The target is a C_GCAxxG_C_C family protein from a Clostridiaceae bacterium, possibly a single domain of it. The site is mostly helical, with a few loop residues.

Target sequence: MNHAADIFLSGFNCSQAVFSSFADELELDRDTALKIATGFGAGMARHQEVCGAVTGGIMALGYRYGRSSSDDASATALTYQKVNELMIRFEEENGSCLCQTILGGIDLRTEEGQKAFSDQNKKIICTKCVAEAERIVKSLIS

The binder is a nanobody, numbered sequentially along its chain rather than by an antibody scheme.

Starting design: DVQLVESGGGLVQPGGSLRLSCAASESISNIKLMAWYRQGPGEQRELVAVISLRSRTAYADSVKGRFTISRDNAKNMVYLLMSNLRPEDTAVYYCNRNSRGPWGQGTQVTVSS

Backbone model:
């Protein structure tokens, strides 16, 4: 079983790393999890909105607790409770749930920002974020 | 909680080397990410290096190419090998498994000519 920090450091984005780290526990196909999570990387395709570590966690919680019937309002309520707790705890640890804020304002949609991310080795920040999100989600699923 | 004790700091001249050690009170074999942080005088604590359970690493830009993090799960140790040290590396260095503390006493590294 691969953990989120190892998946991220092997070359996948933050959302892929966190979501797929729960694939075995959720009985979810690993390749399917990786594909679904792809677009949430870099705060949703480099728009640097919600951090991919958080959205990967949201997908895992949704898969476990989510509503699949329109009359199951309690599933929505439970899922929102879990997601709220994930986001609150993540913000306490990292200062924000927003990718742009976490990365100090570099703009990943420019060549300069991509180079700054690599040259400034911002990967370390993202590695911490995926590990933290994984730990929080694990505590919420058990 | 796992107690983490840092050691190996000291006074060193620019260009010198030090190896910091982080001793854990319990097994680190299941700790998914271990990290070194540092805090210079009047500064915020800075994440310096991380190492995953499978020993994949990442470094802050300011230390990349000069510092090496490693872990020895059998000995419950994490290390930071620091080379080509600069005055800007002067700080208290902390080992941690997460960002929520508690933090240890740290180990002081002072780089001065």
């Amino acid at each position: 079983m691969n953990h989120a920090a190892d998946i991220f450091l092997s070359g996948f984005n933050c959302s892929q790393a966190v979501f797929s780290s729960f694939a075995d526990e959720l009985e979810l196909d690993r390749d399917t999890a990786l594909k679904i999570a792809t677009g949430f990387g870099a705060g949703m395709a480099r728009h640097q909105e919600v951090c991919g570590a958080v959205t990967g966690g949201i997908m895992a919680l949704g898969y476990r607790y989510g509503r699949s019937s329109s009359d199951d309002a309690s599933a929505t309520a439970l899922t929102y409770q879990k997601v709220n707790e994930l986001m609150i705890r993540f913000e306490e640890e990292n200062g924000s749930c927003l990718c742009q804020t976490i990365l100090g304002g570099i703009d990943l949609r420019t060549e300069e920002g991509q180079k700054a991310f690599s040259d400034q080795n911002k990967k370390i920040i993202c590695t911490k974020c995926v590990a933290e999100a994984e730990r929080i989600v694990k505590s919420l699923i058990s | 909680d796992v107690q983490l004790v840092e050691s190996g700091g000291g006074l060193v001249q620019p260009g010198g080397s030090l190896r910091l050690s982080c001793a854990a009170s319990e097994s680190i074999s299941n700790i998914k990410l271990m990290a070194w942080y540092r805090q210079g005088p009047g500064e915020q604590r800075e994440l310096v290096a991380v190492i995953s359970l499978r020993s994949r690493t990442a470094y802050a830009d300011s230390v990349k190419g000069r510092f090496t993090i490693s872990r020895d799960n059998a000995k419950n140790m994490v290390y930071l090998l620091m080379s080509n040290l600069r005055p800007e590396d002067t700080a208290v260095y902390y080992c941690n498994r997460n960002s929520r503390g508690p933090w240890g006493q740290g180990t002081q590294v002072t780089v001065s000519s």

Every structure and outcome here is computed, and none is measured. Each trial edits the working design, the best nanobody so far.

## Trial 1

In CDR2, the binder's Arg56 lies against the target's Asp6, Leu9 and Ser10, while Thr57 grazes Leu9. What does Arg56Trp + Thr57Val do?

Prediction: The variant ranks far worse, with no reliable placement on the target. A rigid, neutral ring probably suits acidic Asp6 less than arginine does, though valine may contribute.

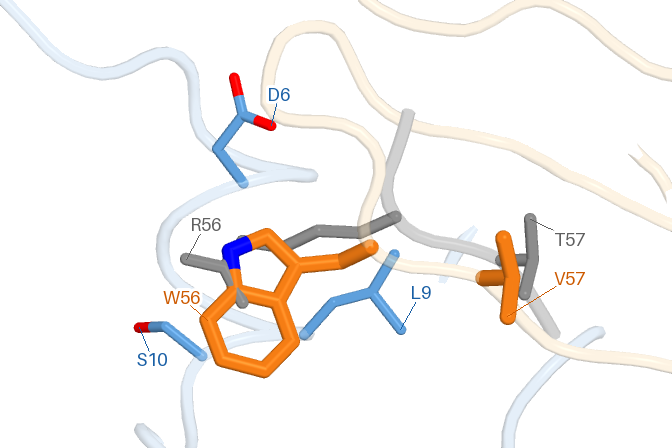
Arg56Trp + Thr57Val near the target's Asp6, Leu9 and Ser10, with old side chains gray, new ones orange and target residues blue. Each close-up shows one of several predicted models, with close polar atoms joined by dashes; the text counts only contacts that most of the models share.

## Trial 2

Leu33, in CDR1, rests on the target's Thr127 and Ala131, and Thr57 skims Leu9. How does Leu33Lys + Thr57Ile fare?

Prediction: It comes out far behind, without a dependable pose. Lysine may bring an unpaired charge into a largely nonpolar contact, but the edits cannot be separated.

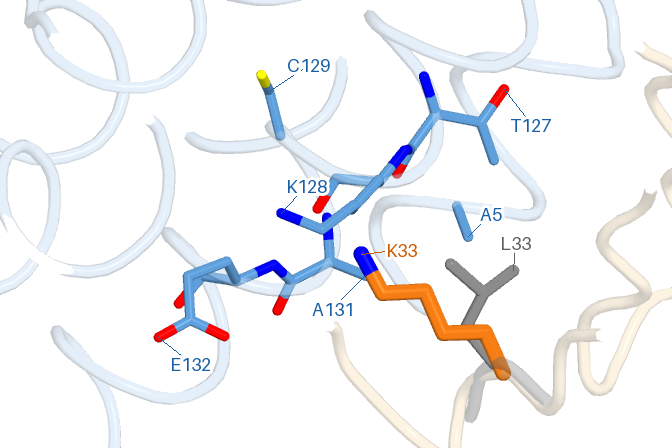
Leu33Lys, overlaid on the earlier pose, near the target's Thr127, Lys128 and Ala131.

## Trial 3

The binder's Ser52 touches the target's Ala5 and hydrogen-bonds to Asp6, while Leu53 brushes His3 and Asp6. What follows from Ser52Asp + Leu53Arg?

Prediction: The pair scores far below the working design, and its placement is uncertain. Repulsion between the new aspartate and the target's Asp6 is a plausible cause.

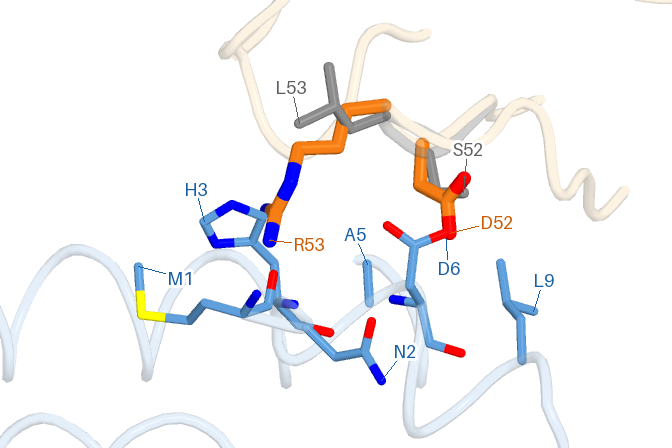
Ser52Asp + Leu53Arg, overlaid on the earlier pose, near the target's His3, Ala5 and Asp6.

## Trial 4

Leu33 sits on the target's Thr127 and Ala131, and CDR2's Ala58 on Ile124. Where does Leu33Ile + Ala58Leu land?

Prediction: It ranks far worse, with no trustworthy complex. Both positions stay hydrophobic, so shape may matter: isoleucine branches nearer the backbone, and leucine needs more room than alanine.

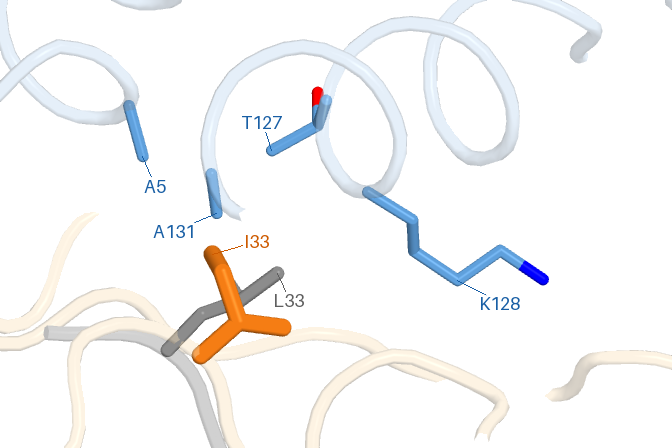
Leu33Ile near the target's Thr127, Lys128 and Ala131.

## Trial 5

Ala58 meets the target's Ile124, while CDR3's Ser99 hydrogen-bonds to Glu93 and touches Lys128. What about Ala58Gly + Ser99Arg?

Prediction: Predicted affinity falls steeply, and no clear pose emerges. Glycine removes the methyl group facing Ile124, and arginine may crowd or repel Lys128. Either could be responsible.

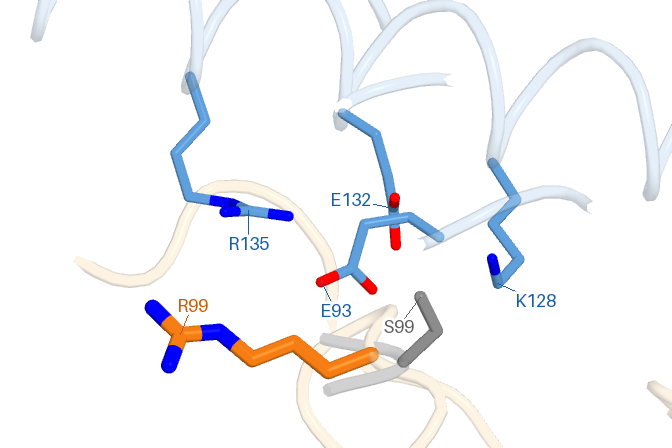
Ser99Arg near the target's Glu93, Lys128 and Arg135.

## Trial 6

CDR2's Arg54 hydrogen-bonds to the target's Asn2 and, through its backbone, to Asp6, which it also leans on. Tyr59 grazes Asn121 and Ile124. How does Arg54Ile + Tyr59Ile compare?

Prediction: The variant scores far below the working design and cannot be placed reliably. Isoleucine's side chain forms no hydrogen bonds, a likely handicap at 54, although losing tyrosine may also matter.

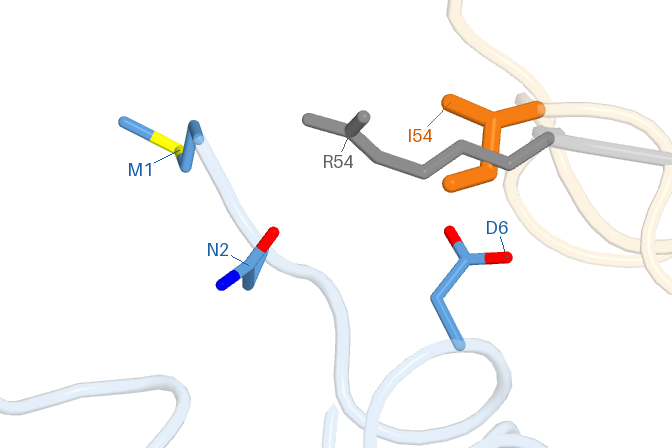
Arg54Ile near the target's Met1, Asn2 and Asp6.

## Trial 7

Arg54 bonds to the target's Asn2 and Asp6. CDR3's Arg100 forms a salt bridge with Glu93 but also lies near the target's Arg135. What does Arg54Thr + Arg100Asn bring?

Prediction: It comes out ahead and becomes the working design. Thr54 hydrogen-bonds to Asp6, and Asn100 replaces the salt bridge with backbone-mediated hydrogen bonds to Glu93. The binder's Leu53 settles against His3, and Asn98's backbone bonds to Arg135. Relieving repulsion near Arg135 may outweigh the lost bridge, though neither edit is tested alone.

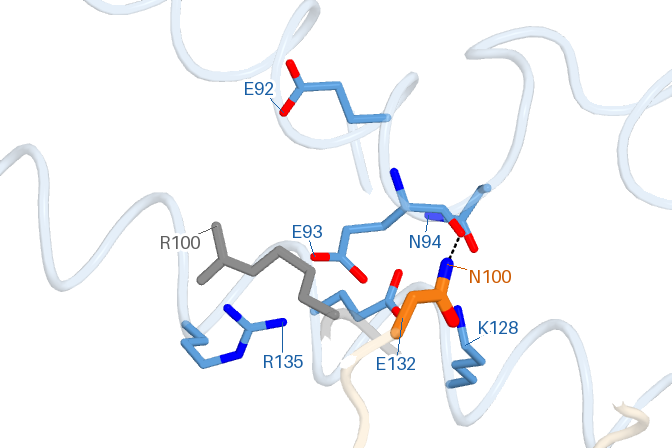
Arg100Asn near the target's Glu93 and Arg135.

## Trial 8

Leu33 contacts the target's Thr127 and Ala131, and Thr54 hydrogen-bonds to Asp6. How does Leu33Ile + Thr54Pro rank?

Prediction: It ranks far worse, lacking a dependable pose. Proline cannot donate a hydrogen bond and constrains the loop. Still, Leu33Ile also appears in trial 4's loss, so both are suspect.

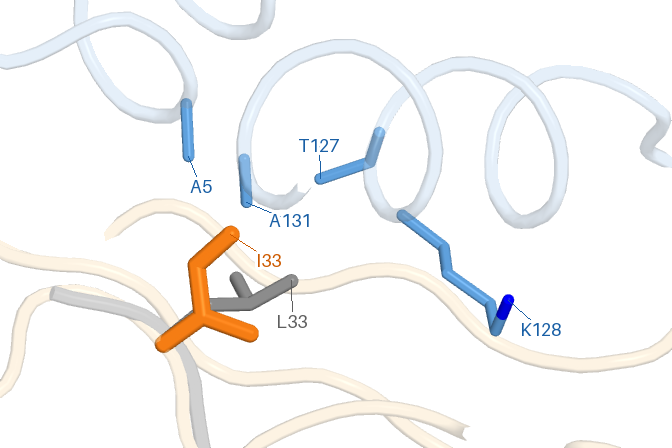
Leu33Ile, overlaid on the earlier pose, near the target's Thr127 and Ala131.

## Trial 9

Arg56 spans the target's Asp6, Leu9 and Ser10, while Tyr59 lightly touches Asn121 and Ile124. What happens with Arg56Trp + Tyr59Ser?

Prediction: Predicted affinity is far lower, and the placement is unresolved. Tryptophan has now fared badly with two different partners, suggesting that this patch prefers a flexible, positive side chain.

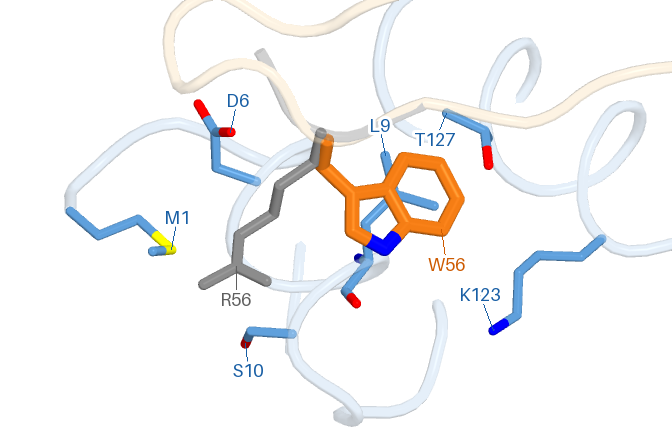
Arg56Trp, overlaid on the earlier pose, near the target's Asp6, Leu9 and Ser10.

## Trial 10

CDR1's Lys32 lies against the target's His3 and Glu134, and Thr54 bonds to Asp6. Which way does Lys32Tyr + Thr54Lys go?

Prediction: The pair scores above the working design and replaces it. Tyr32 keeps both contacts and reaches the target's Lys138. Lys54 recovers the hydrogen bond to Asn2 and holds Asp6 through its backbone. The binder's Arg56 gains a salt bridge with Asp6, and Asn100 bonds to Glu92's backbone. Broader packing and a longer polar reach may both help.

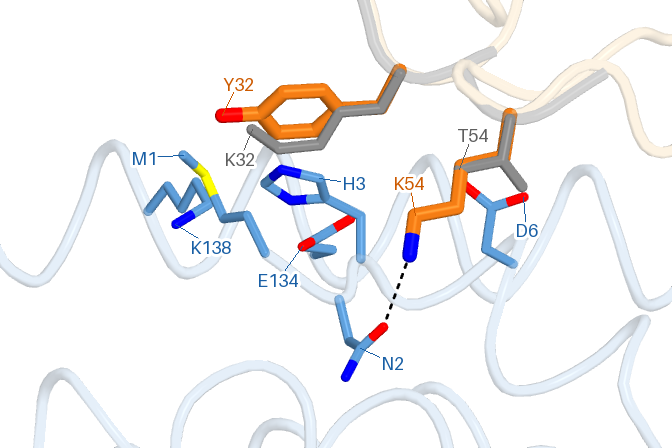
Lys32Tyr + Thr54Lys near the target's Asn2, His3, Asp6, Glu134 and Lys138.

## Trial 11

Leu33 covers the target's Thr127 and Ala131, while Leu53 only skims His3 and Asp6. What comes of Leu33Ser + Leu53Gly?

Prediction: The variant comes out far behind, with no convincing pose. Serine probably leaves a gap against the target's helix, and glycine may loosen CDR2.

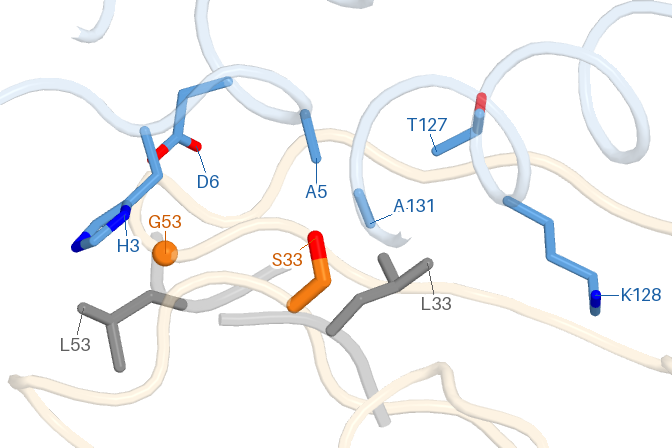
Leu33Ser + Leu53Gly near the target's His3, Asp6, Thr127 and Ala131.

## Trial 12

Lys54 bonds to the target's Asn2 and Asp6, and the backbone of CDR3's Asn98 bonds to Arg135. How does Lys54Pro + Asn98Asp fare?

Prediction: It ranks far worse, without a reliable complex. Proline is the likelier cause, since it lacks a backbone NH and also features in trial 8's loss.

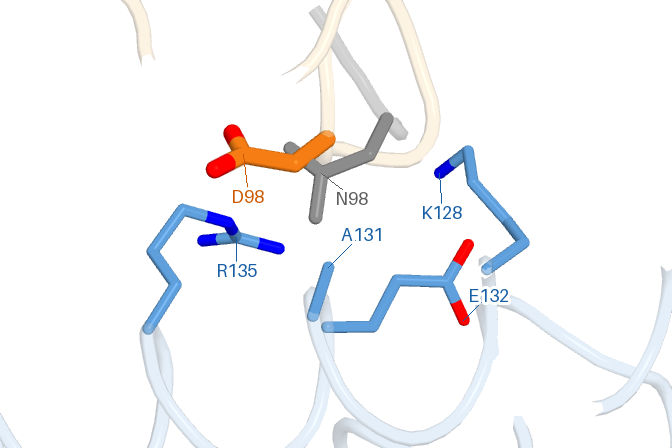
Asn98Asp near the target's Ala131, Glu132 and Arg135.

## Trial 13

Tyr32 touches the target's His3, Glu134 and Lys138, and Asn98 bonds to Arg135. What is the effect of Tyr32Leu + Asn98Met?

Prediction: Predicted affinity falls sharply, and the pose is uncertain. Both edits put nonpolar side chains beside charged target residues, which may be the cost.

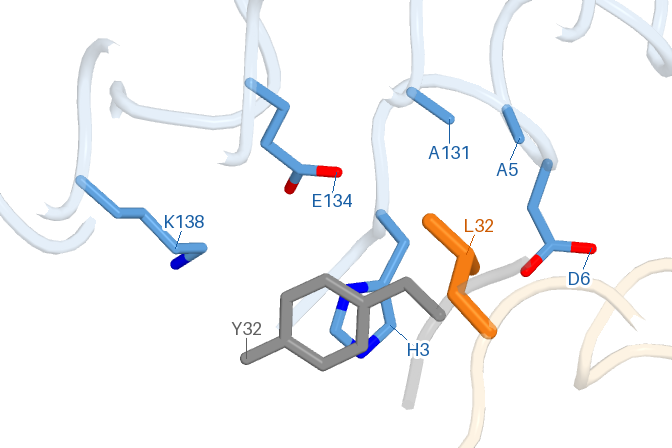
Tyr32Leu near the target's His3, Glu134 and Lys138.

## Trial 14

Leu53 brushes the target's His3 and Asp6, and Tyr59 grazes Asn121 and Ile124. Where does Leu53Phe + Tyr59Gly stand?

Prediction: It scores below the working design. Phe53 rests on His3, Gly59's backbone bonds to Asn121, and Ser52 presses against Asp6. However, the binder's Arg56 loses its salt bridge with Asp6, and framework residues Asp61 and Lys64 lose their hydrogen bonds to Asn121. A shift in CDR2 may cost more than the new contacts return.

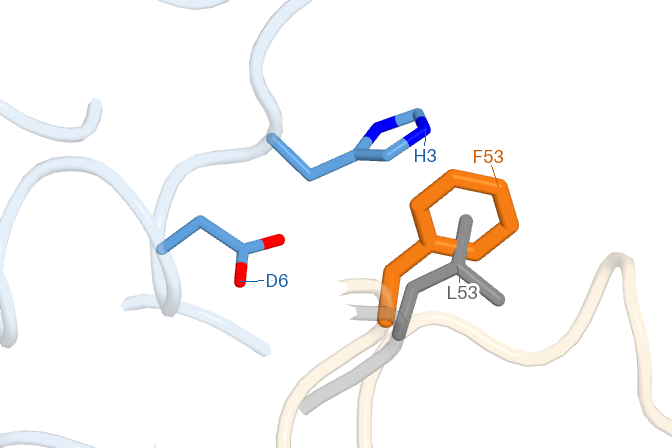
Leu53Phe near the target's His3 and Asp6.

## Trial 15

Tyr32 lies across the target's His3, Glu134 and Lys138, while Asn98's backbone bonds to Arg135. What does Tyr32Ser + Asn98Asp do?

Prediction: Predicted affinity rises, and the variant becomes the working design. Ser32 touches only His3, and Asn100 loses its bond to Glu92. Asp98 keeps the backbone bond, packs against Ala131 and Arg135, and forms a salt bridge with Arg135. That charge pair probably helps, though it is not isolated, and its presence here points further to proline as trial 12's problem.

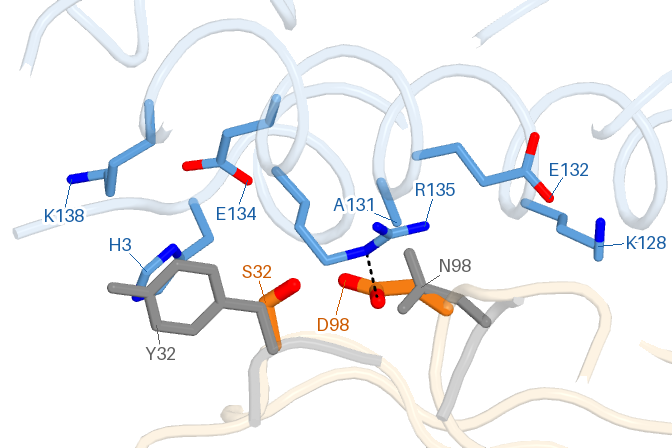
Tyr32Ser + Asn98Asp near the target's His3, Ala131, Glu134 and Arg135.

## What the target wants

The best design overall carries Lys32Ser + Arg54Lys + Asn98Asp + Arg100Asn. It ranks far better than the start, and its predicted interface is moderately confident.

Final design: DVQLVESGGGLVQPGGSLRLSCAASESISNISLMAWYRQGPGEQRELVAVISLKSRTAYADSVKGRFTISRDNAKNMVYLLMSNLRPEDTAVYYCNRDSNGPWGQGTQVTVSS

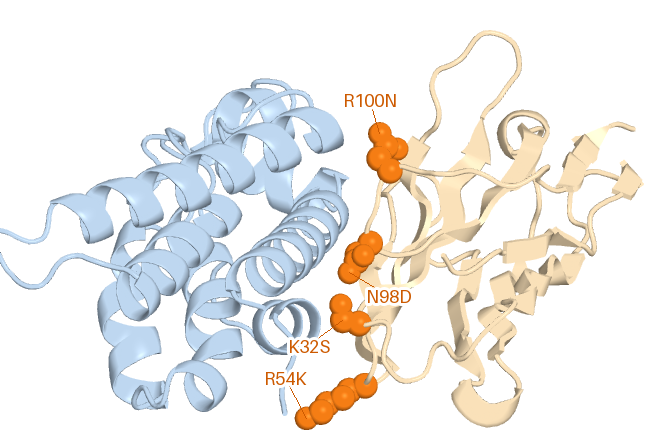
The final complex, target pale blue and binder pale orange, with side chains that differ from the start as orange spheres.

Since edits come in pairs, each preference is an inference. The predictions favor a hydrophobic center, with the binder's Leu33, Leu47, Val50 and Ala58 against the target's Ile124, Thr127, Lys128 and Ala131. Every variant that changes 33 or 58 ranks far worse.

Around the target's Asp6, they favor serine at binder position 52, a hydrogen-bonding side chain such as lysine at 54, and arginine at 56. Near the target's Arg135 and Glu93, they favor aspartate at 98 and neutral asparagine at 100. The binder's Asp61 and Lys64 hold the target's Asn121, while position 32 accommodates lysine, tyrosine or serine.

The predictions argue against an acid at 52, proline or isoleucine at 54, tryptophan at 56, replacing Tyr59, nonpolar residues at 32 and 98 together, and arginine at 99 or 100.